# Shaping a minibinder against a fungal TIM barrel protein

The binder covers a surface of exposed β-strands, flanked by helices and loops, on a xylose isomerase-like TIM barrel domain-containing protein from Dikarya. This surface offers backbone hydrogen bonds, hydrophobic patches and a few charged side chains.

Target sequence: MDAETPFPQQMGSSHKAAASCGFSGIELVHVDLLHHATSNGLSPLESARQIKNLCTSQNLEILSLNPLKNFEGNLSTPLEERLHVASGWIDLAVAAGAKFVQVPSQFLQHSTDDDGVIIPELQALADLAAQSRVSIAYEPVAFAAFHAQWQDGLRVVKSVGRPSFKLCLDSFHIHSRLWGDPYAHTGQLPNGET

Starting binder, 92 residues: MKEKPYKDIRLMFIYSVTDEDDNLEVEVFVKENFPPKNPKNREKYEEIAEEFEEEVDKIGYDNLTEEEFAKFLSELGKLYLEFRRKVREVQS

Predicted complex (target, then binder):
């Protein structure tokens, strides 16, 4: 239990004193942040600050907070409520020192892919994040209802047209669709632990 | 003394549109869920990771058109599969 950090490392790095390349950083998973907060009797914001300090002491950067699920085109929840939730996530990202909030592409069945709906919604999200110098990293996921491929994600990012709205490609999702790995046809982790 | 089963090493790429016409600004990040815990294997992993990062830089990914981006992803896929193969050899 023990010596491991409460958060798995998300990026490989050399951990050299002069870690100057842009290749190192971890992904902070929101449920892990909440578990840390609960376990230590902290508010989520206090937890984010402590996690930032822990990572800094280990010479690790927190790249992103993930995942703000089911944002665009969600027909079950009004946009204003979704933006209110998102503002809390943006505050957590700031407290953790993360530059991104990751948004997986929509995977709810009760949703729409109508550009007349999703593009204005994503623009509003991006503008909200930009107020705090946070960017939205939109991630096409293999199990998405509509936008599962990197080309779908790129089209959406271009249509949103905001500096604070960026495309995120995770090798797990690209791997199964673009690179043809014979061991990952289902898009699952190699040992079946999702 | 068996560690957890091997977990896939993930890459994460953040891309932004910096030019309203066609060009993409690309930032590349290497994301790893479960690095080797054994110090010798971790050292070897770090060498493999540095080599991979150098090979990615040699492809070049600054200010790409969409066509160049698709080509970049193809070349990256080859490097990633080789990287993943090498990492598997030191994860056990």
């Amino acid at each position: 239990m023990d010596a491991e950090t409460p958060f798995p490392q998300q990026m490989g790095s050399s951990h050299k004193a002069a870690a100057s390349c842009g290749f190192s950083g971890i992904e902070l998973v929101h449920v892990d942040l909440l578990h840390h907060a609960t376990s230590n009797g902290l508010s989520p914001l206090e937890s984010a600050r402590q996690i930032k300090n822990l990572c800094t002491s280990q010479n690790l950067e927190i790249l992103s907070l993930n995942p703000l699920k089911n944002f665009e085109g969600n027909l079950s929840t009004p946009l204003e409520e979704r933006l209110h939730v998102a503002s809390g996530w943006i505050d957590l990202a700031v407290a953790a020192g993360a530059k991104f909030v990751q948004v997986p592409s929509q995977f709810l069945q009760h949703s729409t892919d109508d550009d007349g709906v999703i593009i204005p919604e994503l623009q509003a999200l991006a503008d909200l994040a930009a107020q705090s110098r946070v960017s939205i990293a939109y991630e096409p996921v293999a199990f998405a209802a509509f936008h599962a491929q990197w080309q779908d994600g790129l089209r959406v990012v271009k249509s949103v047209g905001r500096p604070s709205f960026k495309l995120c490609l995770d090798s797990f999702h690209i791997h199964s669709r673009l690179w043809g790995d014979p061991y990952a046809h289902t898009g699952q982790l190699p040992n079946g632990e999702t | 003394m068996k560690e957890k089963p091997y977990k896939d090493i993930r890459l994460m790429f953040i891309y932004s549109v910096t030019d309203e016409d066609d060009n993409l600004e690309v930032e590349v990040f290497v994301k790893e869920n479960f690095p080797p815990k054994n110090p010798k294997n971790r050292e070897k992993y770090e060498e493999i990771a540095e080599e991979f990062e150098e090979e990615v830089d040699k492809i070049g990914y600054d200010n790409l058109t969409e066509e160049e981006f698709a080509k970049f992803l193809s070349e990256l896929g080859k490097l990633y599969l080789e990287f993943r193969r090498k990492v598997r050899e030191v994860q056990s």

The binder's first strand pairs with the target backbone at Leu167, Leu169 and Ser171. Its second strand and first helix lie against target Phe23, while its second helix covers target Trp150, Leu154 and Trp179.

All structures and binding changes described here are computational predictions, not experimental observations. Each variant is made from the running best, initially the starting binder, and compared with it.

## 1. Arg10Lys and Leu24Ala

Binder Arg10, in the first strand, forms a salt bridge with target Asp170 and rests against Phe172. Binder Leu24, in the second strand, touches target Leu154.

Predicted binding is about the same, so neither substitution is kept. Lys10 only grazes the target and Ala24 has no stable contact, suggesting that the original contacts are dispensable.

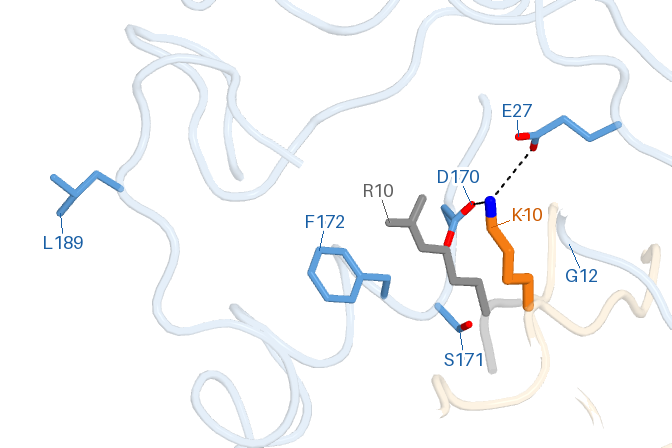
Arg10Lys, with the old side chain gray, the new one orange, and target residues including Asp170 and Phe172 blue. These views use one predicted model apiece and draw its polar contacts as dashes; only those that persist from model to model count as bonds in the text.

## 2. Leu11Phe and Glu53Asp

Leu11, in the binder's first strand, hydrogen-bonds through its backbone to target Ser171. Glu53, in its first helix, lies against target Phe23.

The variant is predicted to bind much as before and is set aside. Phe11 keeps the hydrogen bonds, which need no particular side chain, and adds packing against Ser171. Asp53 meets target Cys21, but contacts lost elsewhere may offset any gain.

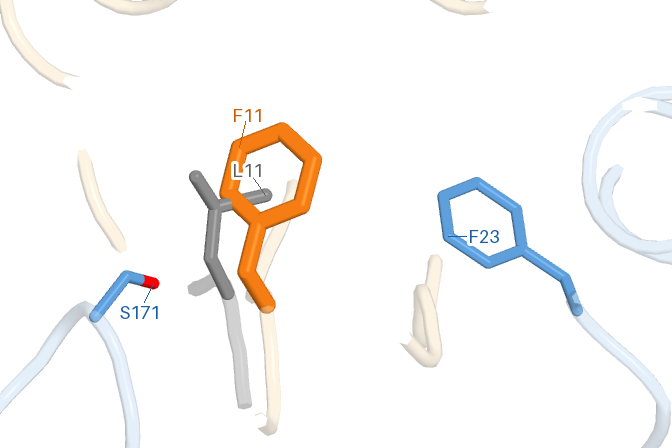
Leu11Phe beside target Phe23 and Ser171.

## 3. Arg10Ser and Ala49Ile

Binder Arg10, the partner of target Asp170 and Phe172, now changes alongside first-helix Ala49, which has no stable target contact.

This pair is predicted to bind more tightly and becomes the running best. Ser10 only brushes target Ser171, and Ile49 makes no lasting contact. The binder shifts, bringing its Phe29 to target Phe100 and its Glu32 to target Ser24, while its Ser16 leaves target Lys166. A better overall seating may explain the gain, but neither substitution can be credited alone.

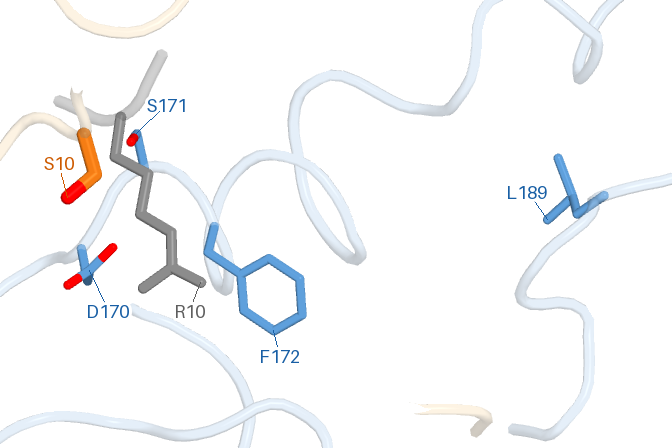
Arg10Ser near target Asp170, Ser171 and Phe172.

## 4. Val56Gln and Leu76Phe

In the binder's first helix, Val56 lightly touches target Cys21; in the second, Leu76 sits against target Trp179.

The variant is predicted to bind more weakly and is dropped. Neither new side chain holds a contact as the binder moves. The polarity of glutamine, the bulk of phenylalanine, or both may fit poorly.

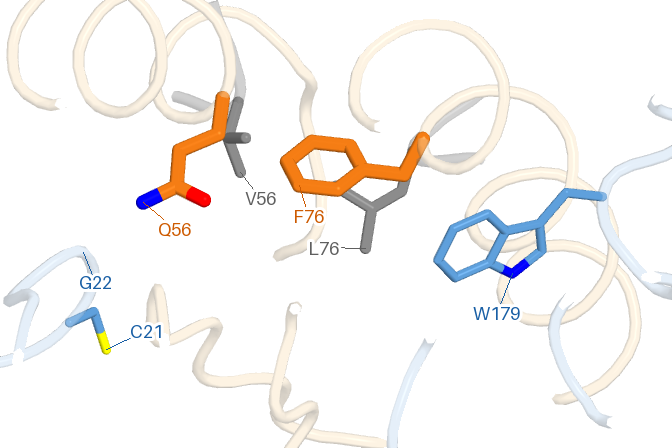
Val56Gln and Leu76Phe with target Cys21, Gly22 and Trp179.

## 5. Glu46Leu

Glu46, in the binder's first helix, has no consistent target partner.

Predicted binding hardly changes, and the running best stands. Leu46 just reaches target Ala17, probably burying too little surface to matter.

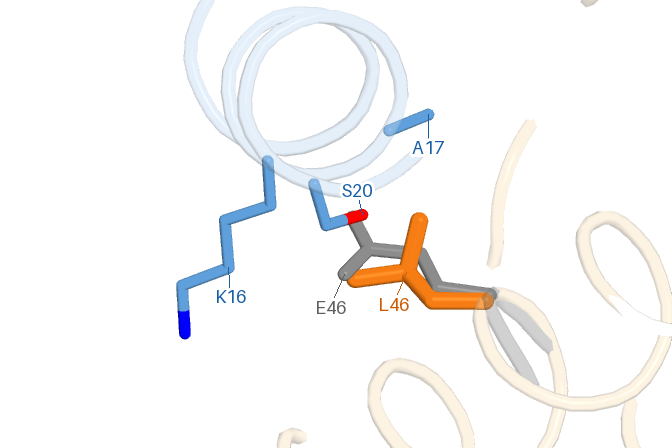
Glu46Leu near target Lys16, Ala17 and Ser20, with the old binder superimposed on the new pose.

## 6. Tyr15Ala

Binder Tyr15, in the first strand, pairs with the backbone of target Leu167 and packs against both Leu167 and Leu169.

With alanine, the binder is predicted to bind more tightly, and the substitution is carried forward. Ala15 retains the backbone bond and packing with Leu167. Binder Ser16 regains its hydrogen bond to target Lys166, although binder Leu76 leaves target Trp179. Removing the large ring may let the paired strands settle together more comfortably.

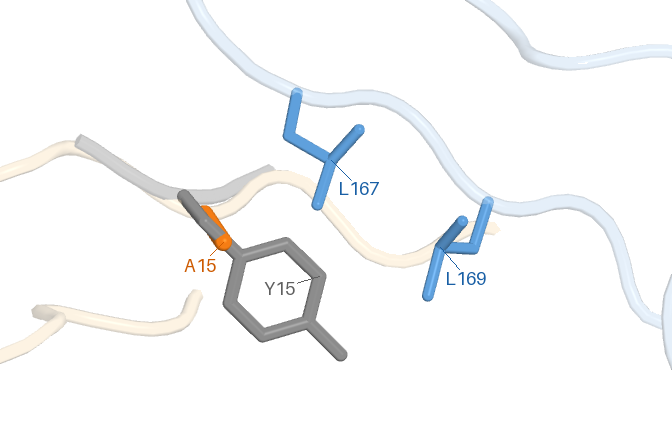
Tyr15Ala beside target Leu167 and Leu169.

## 7. Leu81Ser

Leu81, in the binder's second helix, skims target His175 and Trp179.

The prediction is essentially unchanged, so leucine stays. Serine skims the same residues, suggesting that hydrophobicity contributes little here.

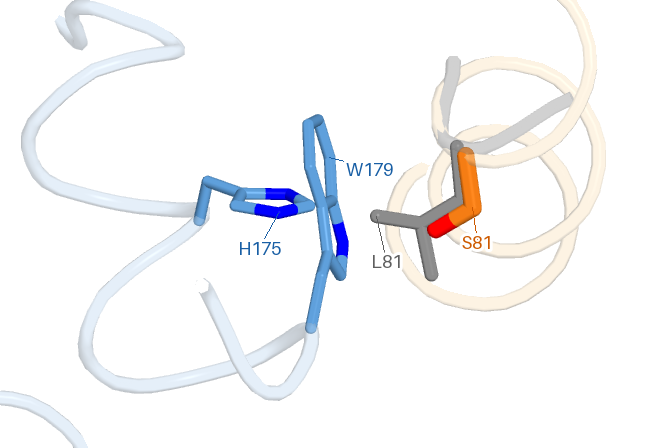
Leu81Ser near target His175 and Trp179, with the old binder overlaid on the new pose.

## 8. Met1Tyr and Leu73Met

The binder's terminal Met1 has no stable contact. Its second-helix Leu73 packs against target Trp150, Leu169 and Leu178 and makes a backbone hydrogen bond to Trp179.

This variant is predicted to bind about equally well and is not kept. Tyr1 finds no lasting partner, Met73 retains only Trp150 and Leu169, and binder Tyr6 gains target Phe172. Flexible, nonpolar methionine seems an adequate stand-in for leucine.

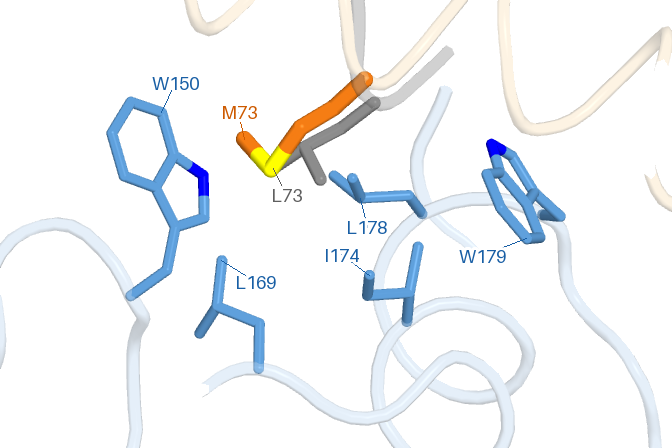
Leu73Met among target Trp150, Leu169, Leu178 and Trp179.

## 9. Glu53Gln

In the running best, binder Glu53 touches target Cys21 and hydrogen-bonds to Ser24.

Removing the charge leaves predicted binding similar, and glutamate remains. Gln53 loses both contacts, but the shifted binder gains others, including a salt bridge from its Asp22 to target Lys158, which may compensate.

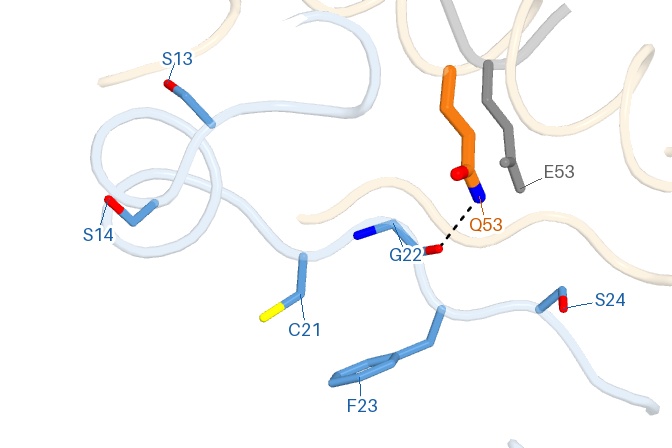
Glu53Gln near target Cys21, Phe23 and Ser24.

## 10. Glu53Asn and Phe69Asn

Binder Glu53 contacts target Cys21 and Ser24, while Phe69, in the binder's second helix, lies against target Trp150 and Leu169.

The pair is predicted to bind far more weakly and is discarded. Neither asparagine holds a contact. Binder Glu66 also loses target Leu154 and Lys158, and binder Phe13 loses target Trp179. A small polar amide is plausibly a poor replacement for a ring on a hydrophobic patch, and other substitutions at position 53 are tolerated, but this variant does not isolate Phe69Asn.

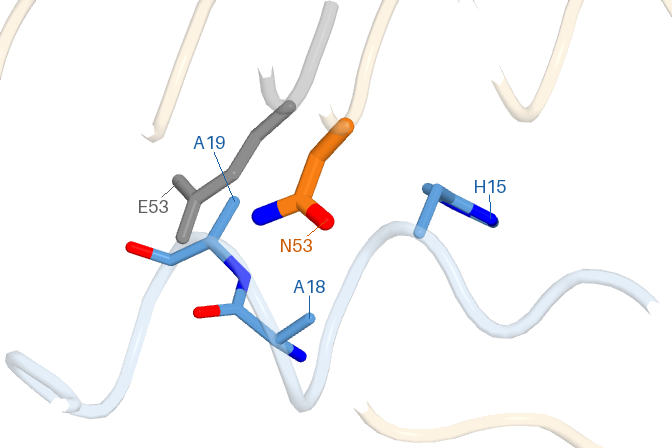
Glu53Asn near target His15, Ala18 and Ala19, with the old binder superimposed on the new pose.

## 11. Asp57Glu

Asp57, in the binder's first helix, makes marginal contact with target Ser20.

No appreciable change in binding is predicted, and aspartate stays. The longer Glu57 reaches target Phe23, but a charged side chain probably gains little against an aromatic ring.

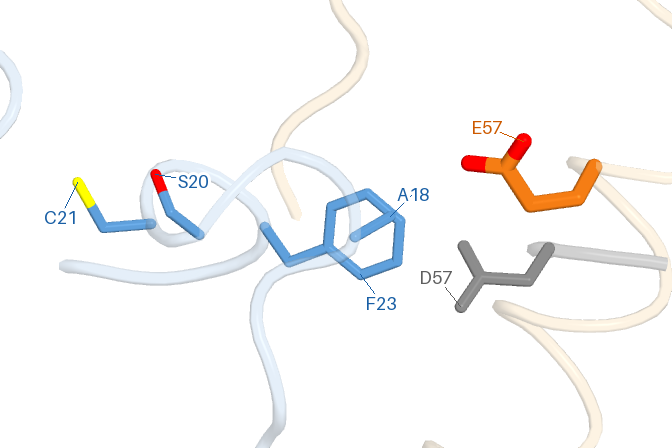
Asp57Glu near target Ser20, Cys21 and Phe23.

## 12. Glu46Arg

Binder Glu46, still without a regular target partner, has its charge reversed.

Predicted binding stays level, so the running best is retained. Arg46 merely grazes target Ser24, apparently too peripheral for its charge to count. Elsewhere, binder Tyr80 gains target His175 as binder Phe13 loses target Trp179.

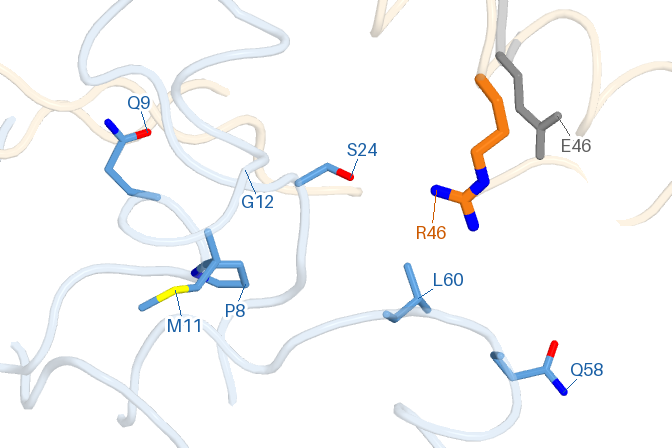
Glu46Arg with target residues including Met11, Ser24 and Leu60.

## 13. Ile14Leu and Pro35Phe

Ile14, in the binder's first strand, nestles against target Phe100, Lys166 and Cys168. Pro35, in a binder loop, touches target Met11.

The resulting binder is predicted to bind more weakly, and both substitutions are dropped. Leu14 loses Lys166 and Phe35 has no stable contact, though a few contacts form elsewhere. β-branched isoleucine favors strands and proline stiffens loops, so either replacement could be costly.

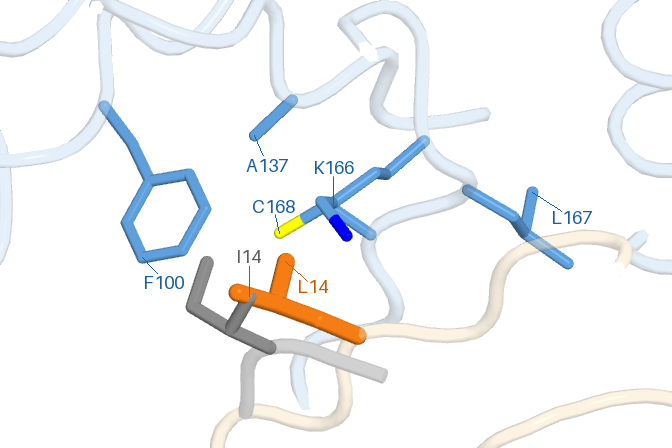
Ile14Leu beside target Phe100, Lys166 and Cys168.

## 14. Phe13Ile

Binder Phe13, in the first strand, pairs with the backbone of target Leu169 and packs against Leu169, Ile174 and Trp179.

This variant is predicted to bind far more tightly and becomes the running best. The binder shifts, and Ile13 keeps only the backbone bond and packing with Leu169, so the contacts alone do not explain the gain. A smaller, β-branched side chain may support the strand pairing better.

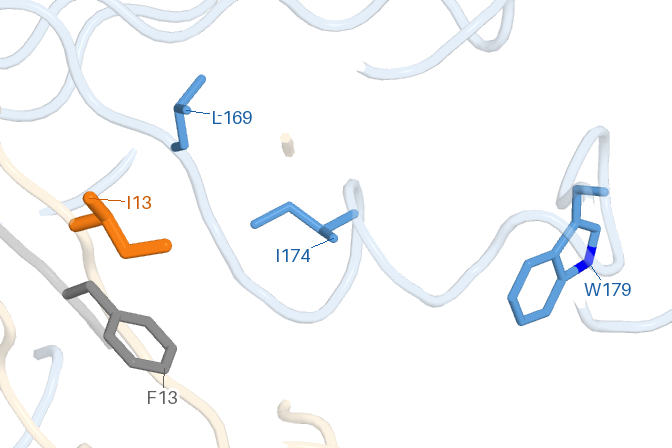
Phe13Ile beside target Leu169, Ile174 and Trp179.

## 15. Phe29Asn

Phe29, in the binder's second strand, meets a hydrophobic cluster of target Phe23, Leu63 and Phe100.

Binding is predicted to be comparable, and phenylalanine is retained. Asn29 loses Phe100 but still touches the other two and hydrogen-bonds to the Phe23 backbone. That bond, with new contacts to target Cys21 and Ser24, may make up for the missing ring.

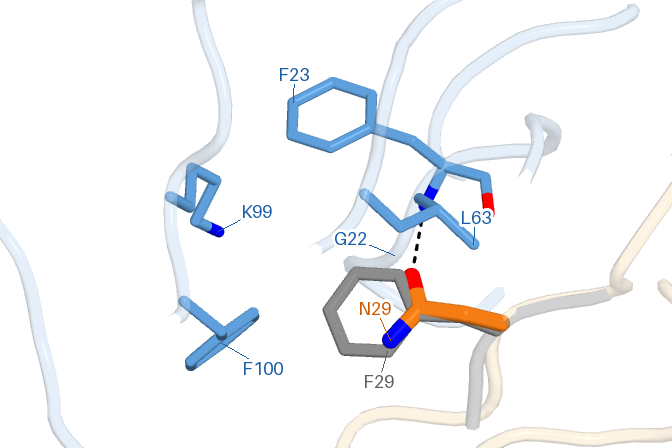
Phe29Asn among target Phe23, Leu63 and Phe100.

## 16. Glu46Arg

In the current running best, binder Glu46 brushes target Ser14, His15 and Lys16.

Arginine again makes little predicted difference and is not adopted. It holds no stable contact, consistent with a position at the fringe of the interface.

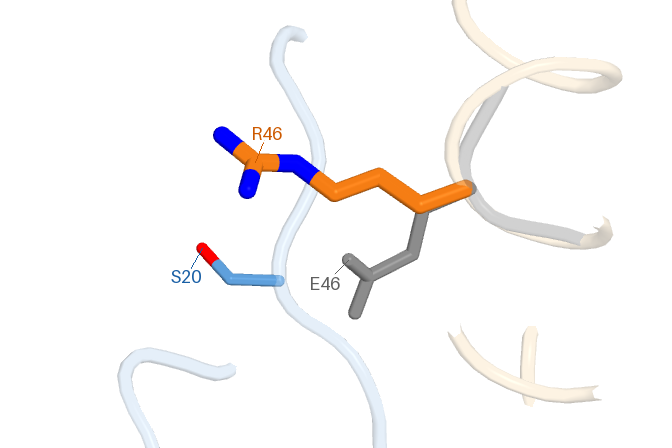
Glu46Arg near target Ser20, with the old binder overlaid on the new pose.

## The overall best design

Variant 14 is the overall best. It carries Arg10Ser, Phe13Ile, Tyr15Ala and Ala49Ile, has a confidently modelled interface, and is predicted to bind far more tightly than the starting binder.

Final sequence: MKEKPYKDISLMIIASVTDEDDNLEVEVFVKENFPPKNPKNREKYEEIIEEFEEEVDKIGYDNLTEEEFAKFLSELGKLYLEFRRKVREVQS

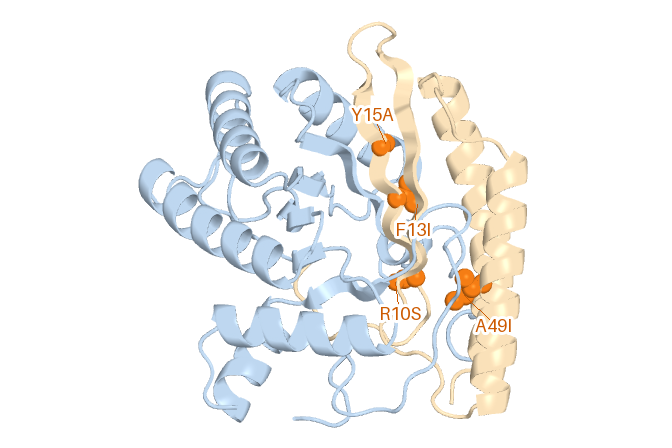
The final complex, with the target pale blue, the binder pale orange, and side chains that differ from the start as orange spheres.

## What this target wants from a binder

The predictions favor a strand whose positions 11, 13 and 15 pair with the backbone of target Ser171, Leu169 and Leu167. Compact nonpolar side chains, isoleucine at 13 and alanine at 15, do better than the original aromatic rings despite touching fewer residues. On the strand's other face, binder Met12 and Ile14 cover target Phe100 and Cys168.

The favored designs also set hydrophobic side chains against target Trp150 and Leu169: phenylalanine at binder position 69, and leucine or methionine at 73. Salt bridges border this core, from binder Glu66 to target Lys158 and from binder Lys31 to target Glu27 and Asp170. Binder positions 29, 46, 53, 57 and 81 tolerate the single substitutions tried, without predicted benefit.

The combinations to avoid are Val56Gln with Leu76Phe, Ile14Leu with Pro35Phe, and above all Glu53Asn with Phe69Asn. Overall, the predictions favor keeping the hydrophobic patch covered and the pairing strand free of aromatic bulk at positions 13 and 15.